Designing a minibinder against a DUF3263 domain-containing protein

The target is a DUF3263 domain-containing protein from Streptomycetaceae.

Target sequence: MTALPPNGPAGPDDSTPLTDRDRAVLAVERQSWAGPGAKERAIRERLGISPTRYYQLLNALLDDRRALEADPVTVNRLRRVREARRGRR

Starting binder: MTREEIKAEIDRLGDLLGIDNEALIDAFEERLLDLISEEEAEGMTADDILAAYKYRLNNPDSDDFDSYVKKRIRAQ

Computed backbone of the complex, before any changes:
Amino acid sequence: MTALPPNGPAGPDDSTPLTDRDRAVLAVERQSWAGPGAKERAIRERLGISPTRYYQLLNALLDDRRALEADPVTVNRLRRVREARRGRR
Amino acid sequence: MTREEIKAEIDRLGDLLGIDNEALIDAFEERLLDLISEEEAEGMTADDILAAYKYRLNNPDSDDFDSYVKKRIRAQ
């Protein structure tokens, strides 16, 4: 019984650390890949999940304060990419 | 379709299907365009792109996306 009650709205963020899987998602995004095939193979091999599941997790991480604090360069870059694509639509 | 037409169609399908995960849309686009040649792309229709997108979304754990796409192209 070590958890403090959260002071804000209910959510999965401040009271829990990023999982090893969340950290692995950020690590994949920090790397350069020869192409999308190589990236998708690495996703399956390193994380044991499908690319579709991976991008669902990534999208949630881009709005997660803990991910921004852990890797602000990567998260801010991907947020800018996301906003640019949204503006294109 | 040209590669630029495919990119535009993928954006349109994202809006049509209500997908707000831009990284997922970008990943589909990059994977599809990496998989197919320009010649194969010219033989694809908007229906082929929609079918490929739905297949990827509905079969997230499968590793047969490439063969599914190639099978659709060959059926044309």

All structures and outcomes here are computed predictions of the binding interface, not measurements.

1. What does Glu22→Lys do to the starting binder, our first reference? In helix 2, this glutamate lies against target Arg82 and Arg86 and forms salt bridges with Arg85 and Arg89. Predicted affinity falls sharply. The variant cannot be placed reliably on the target, probably because the arginines repel lysine's positive charge.

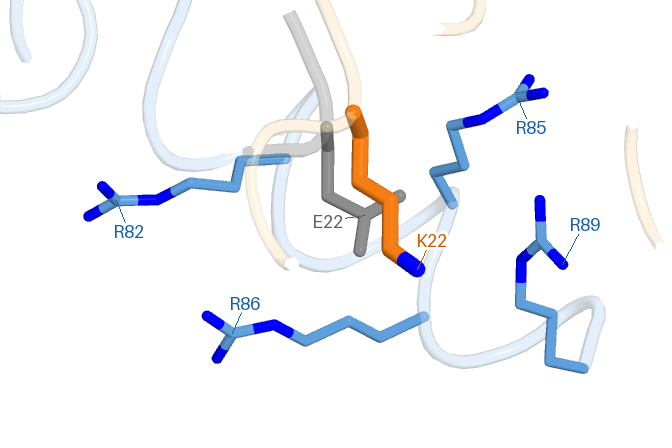
Glu22→Lys, with the old side chain in gray, the new one in orange, and target Arg82, Arg85, Arg86 and Arg89 in blue. Here and below, any dashes link polar atoms that lie close in one sampled model; some don't hold up in repeat predictions, and the text doesn't count them.

2. How does Arg56→His fare, in helix 4, where the arginine pairs with target Glu40? It comes out far behind in the prediction, with no dependable binding arrangement. Histidine is shorter and mostly uncharged, so it likely cannot maintain the salt bridge.

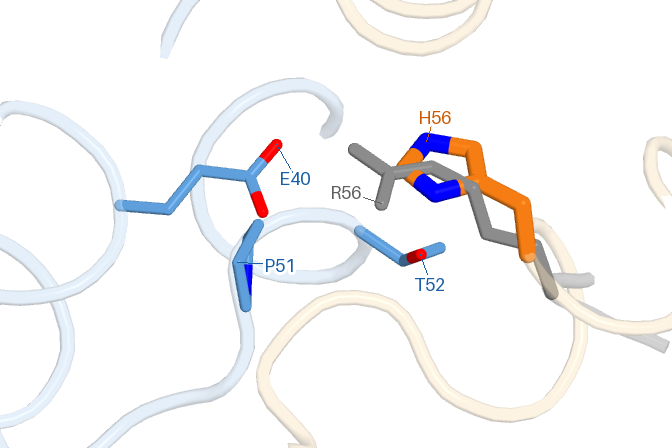
Arg56→His, overlaid on the earlier design's pose, with target Glu40, Pro51 and Thr52.

3. What about Pro60→Lys? This loop proline rests against target Thr52, and its backbone hydrogen-bonds to Ser50. Predicted affinity rises, and the variant becomes the reference. Lysine keeps the backbone bond but leaves Thr52, while binder Asp63 meets target Arg44. A more flexible loop may settle more comfortably.

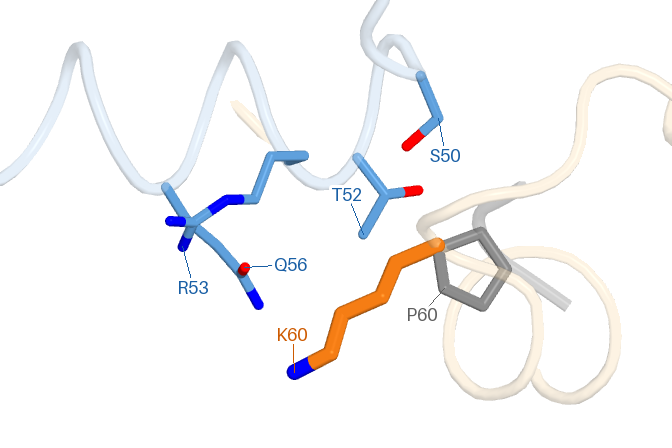
Pro60→Lys beside target Ser50, Thr52, Arg53 and Gln56.

4. What happens with Lys60→Asp, where the lysine's backbone bonds to target Ser50? The variant comes out behind in the prediction. Aspartate hydrogen-bonds to target Ser50 and Thr52, but binder Arg56 loses its bond to Thr52, and binder Asp63 leaves target Arg44. The local gains may come at the expense of neighboring contacts.

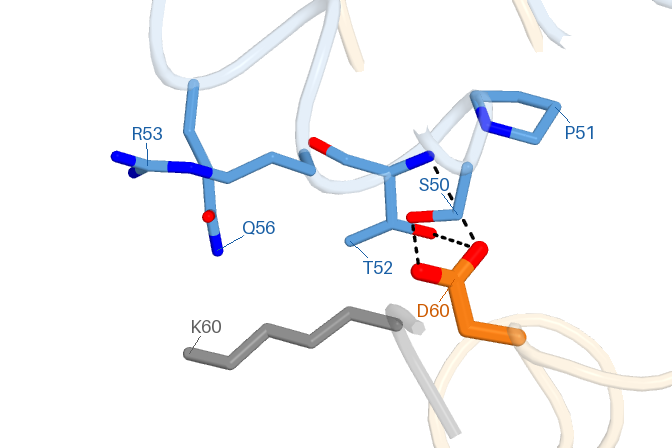
Lys60→Asp with target Ser50, Pro51, Thr52, Arg53 and Gln56.

5. Does Asn59→Ile matter, at a loop position with no consistent target contact? Predicted affinity drops steeply, and the binder's placement becomes uncertain. No direct contact explains this, though a branched, hydrophobic side chain may distort the loop.

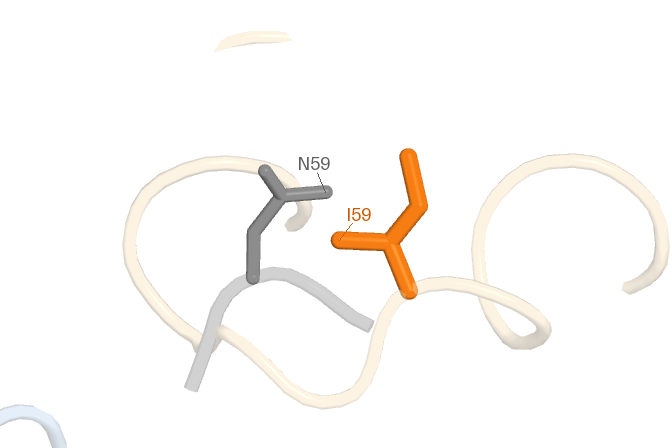
Asn59→Ile, overlaid on the earlier design's pose, with no target residue near enough to draw.

6. What comes of Ala23→Leu, in helix 2, where the alanine sits against target Tyr55? It comes out ahead in the prediction and joins Lys60 in the reference. Leucine trades Tyr55 for target Leu58, Leu62 and Arg82. Covering this largely nonpolar patch plausibly outweighs the loss of binder Glu22's salt bridge to target Arg85.

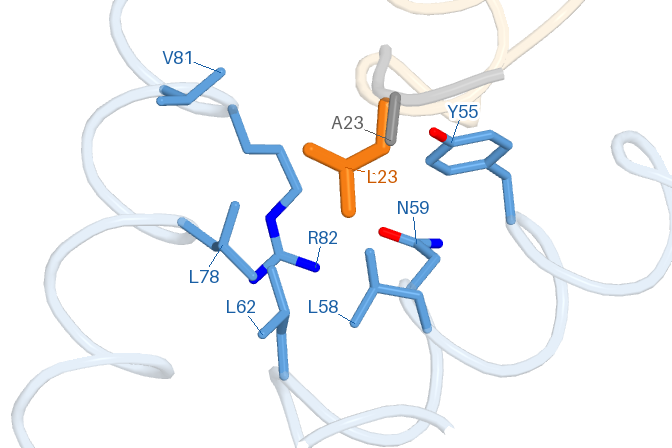
Ala23→Leu among target Tyr55, Leu58, Asn59, Leu62, Leu78, Val81 and Arg82.

7. How does the interface respond to Asn21→Glu? This loop asparagine hydrogen-bonds to the backbone of target Tyr55 and touches target Asn59. Predicted affinity falls a long way. Glutamate loses those contacts and meets target Gln56 instead. Unlike asparagine, its charged side chain cannot donate a hydrogen bond, a likely cause of the drop.

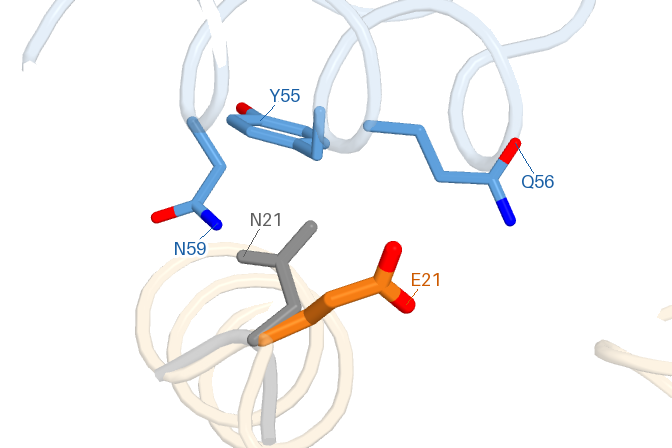
Asn21→Glu near target Tyr55, Gln56 and Asn59.

8. What does Ile10→Trp do in helix 1, where the isoleucine only grazes target Arg85? Predicted affinity falls. Tryptophan finds no lasting partner on the target, and binder Asp11 and Glu29 lose their salt bridges to target Arg88. Although binder Phe28 gains contact with target Pro51 and Thr52, the bulky ring may nudge the helices out of alignment.

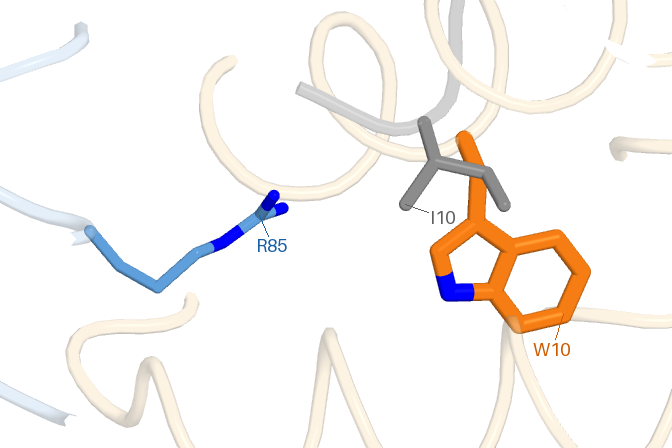
Ile10→Trp with target Arg85.

9. And Leu24→Val, in helix 2, where the leucine leans on target Tyr55? This one comes out behind in the prediction. Valine only brushes target Thr52 and Tyr55, and binder Leu23 slips from target Leu62 and Arg82. The shorter side chain seems to unsettle its neighbor's fit along with its own.

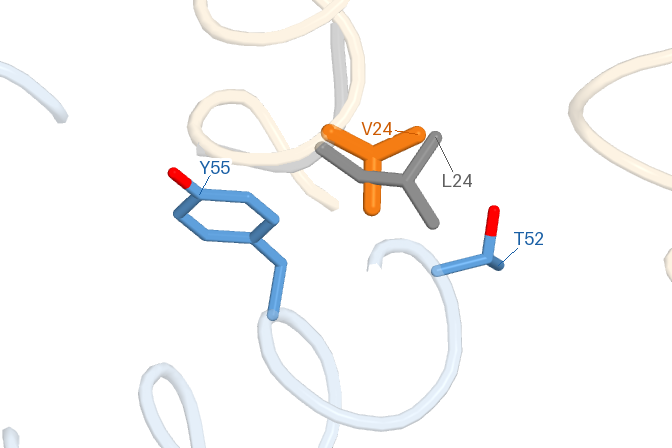
Leu24→Val beside target Thr52 and Tyr55.

10. Where does Asn59→Ser lead, given that the binder's asparagine now lightly touches target Ser50? Predicted affinity holds about level, so the reference keeps asparagine. Serine skims target Ser50 and Thr52. Together with the isoleucine result, this suggests that the loop prefers a small polar residue here.

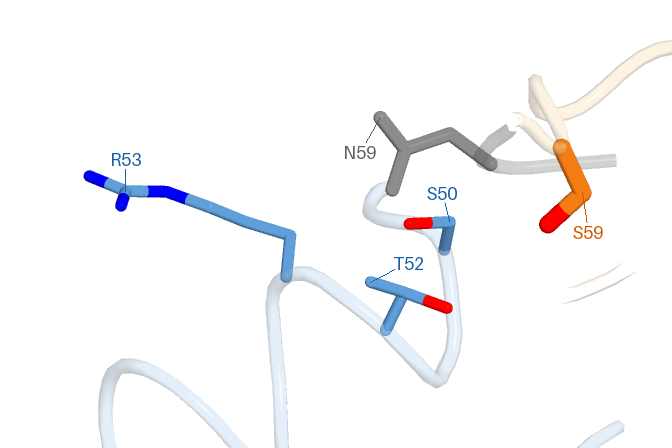
Asn59→Ser near target Ser50, Thr52 and Arg53.

11. What is the effect of Arg56→Asp? In this round, the reference's arginine pairs with target Glu40, and its backbone bonds to Thr52. The variant lands far behind in the prediction. Aspartate retains only a faint touch on Thr52. As with histidine, the likely problem is the missing long, positive side chain, and here Glu40 may also repel the replacement.

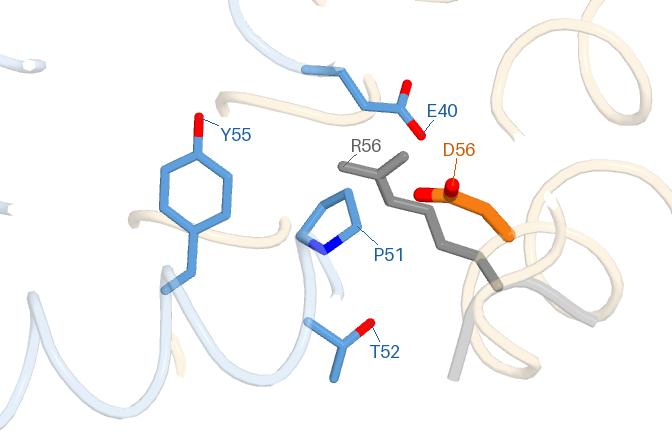
Arg56→Asp with target Glu40, Pro51, Thr52 and Tyr55.

12. What if Lys60→Pro restores the original residue, now that the lysine has no persistent target contact? Predicted affinity falls. Proline's backbone bonds to target Arg44, but binder Arg56 loses its bond to target Thr52, as it did in round 4. Position 60 may act mainly through the shape of the loop.

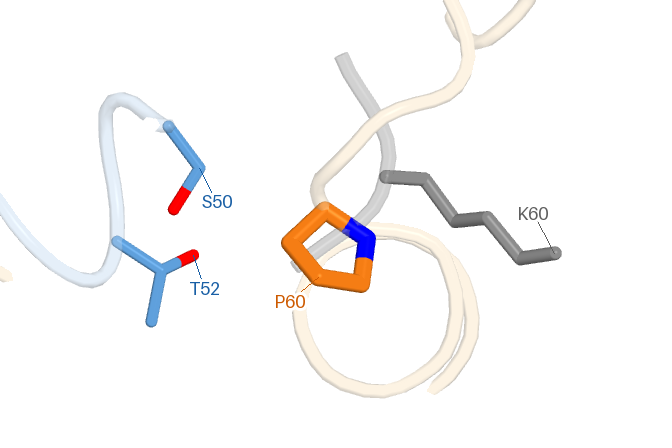
Lys60→Pro beside target Ser50 and Thr52.

13. How does Asp26→Pro play out in helix 2, where the aspartate forms a salt bridge with target Arg85? Predicted affinity plunges. Proline still touches Arg85 but cannot pair with its charge, and binder Asp11 and Asp15 lose salt bridges to target Arg88 and Arg89, respectively. Lacking a backbone amide hydrogen, proline probably disturbs the helix too.

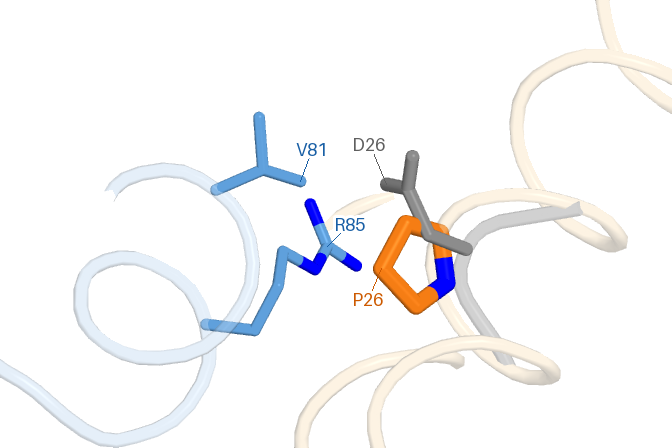
Asp26→Pro with target Val81 and Arg85.

14. What follows from Glu22→Asp? The glutamate currently lies against target Arg82 and Arg85 and pairs with Arg86 and Arg89. The change comes out ahead in the prediction and enters the reference. Aspartate touches Arg85 and Arg86 and keeps the Arg89 salt bridge. Elsewhere, binder Ile25, Arg56 and Ser62 gain contacts with target Arg89, Pro51 and Glu40, respectively. A shorter acid may let the binder sit closer while preserving the charge that lysine reversed.

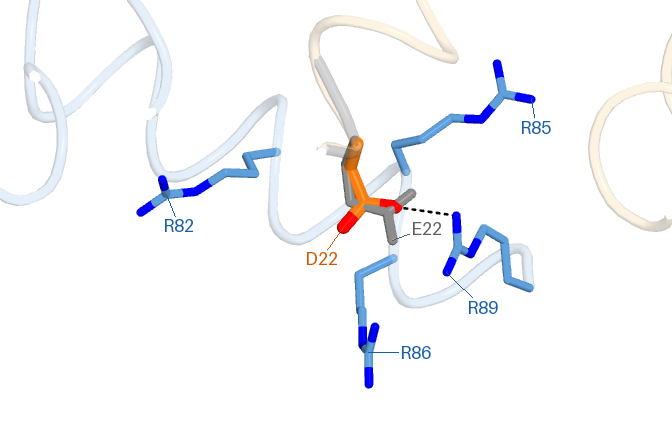
Glu22→Asp among target Arg82, Arg85, Arg86 and Arg89.

15. How does Lys60→Asp fare in this reference, where the lysine just brushes target Ser50 and Pro51? Predicted affinity falls heavily. Aspartate again hydrogen-bonds to target Ser50 and Thr52, while binder Ile19 and Ile25 lose hold of target Arg89. Anchoring the loop this way may pull the binder off contacts elsewhere.

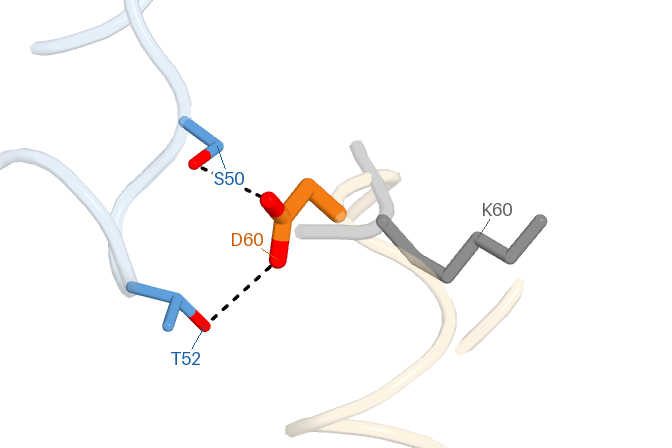
Lys60→Asp near target Ser50 and Thr52.

16. What does Ser62→Thr bring to helix 5, where the serine hydrogen-bonds to target Glu40 and touches Pro51? The prediction is about even, and serine stays. Threonine only grazes target Arg44, and binder Arg31 loses its salt bridge to target Glu40. New contacts from binder Asp61 to target Arg44, Ile49 and Ser50 may compensate.

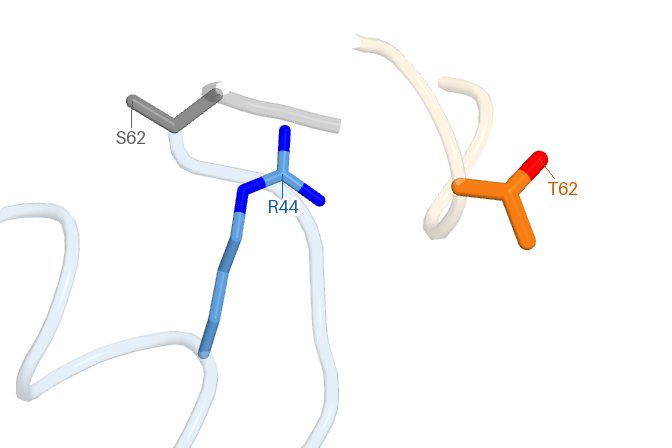
Ser62→Thr with target Arg44, the earlier binder overlaid on the new pose.

The best design carries Pro60→Lys, Ala23→Leu and Glu22→Asp. It comes out far ahead of the start in the prediction, with a confidently modelled interface.

Final binder: MTREEIKAEIDRLGDLLGIDNDLLIDAFEERLLDLISEEEAEGMTADDILAAYKYRLNNKDSDDFDSYVKKRIRAQ

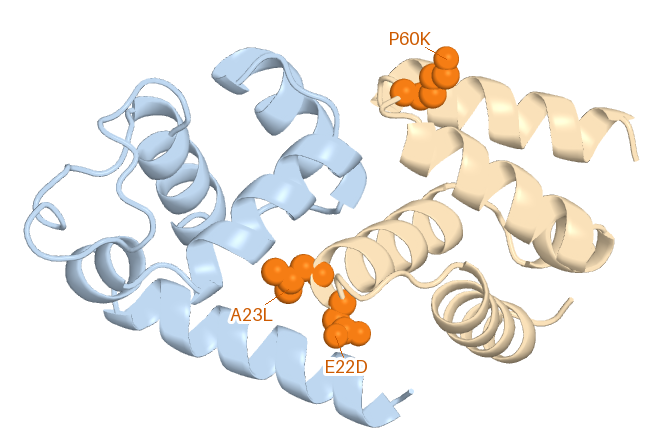
The final complex, with the target in pale blue, the binder in pale orange, and side chains that differ from the start as orange spheres.

The predictions favor a binder that meets target Arg85, Arg88 and Arg89 with acids: Asp11, Asp15, Asp22, Asp26 and Glu29. At position 22, the shorter acid is preferred. Target Glu40 calls for the opposite charge, supplied by binder Arg31 and Arg56. Of these positions, only 22, 26 and 56 are tested directly.

Between the charged regions, the predictions favor leucine at binder position 23, against target Leu58 and Leu62, and at 24, against target Tyr55. Binder Asn21 supplies an amide for that tyrosine's backbone. In the binder's loop after helix 4, position 59 suits a small polar residue, and 60 does best with lysine among those tried.

The changes to avoid, by these predictions, are charge reversals at binder positions 22, 56 and 60, histidine at 56, glutamate at 21, valine at 24, proline at 26 or 60, and bulkier hydrophobic residues at 10 or 59. Extra hydrogen bonds at one position appear to count for less than the fit of the whole interface.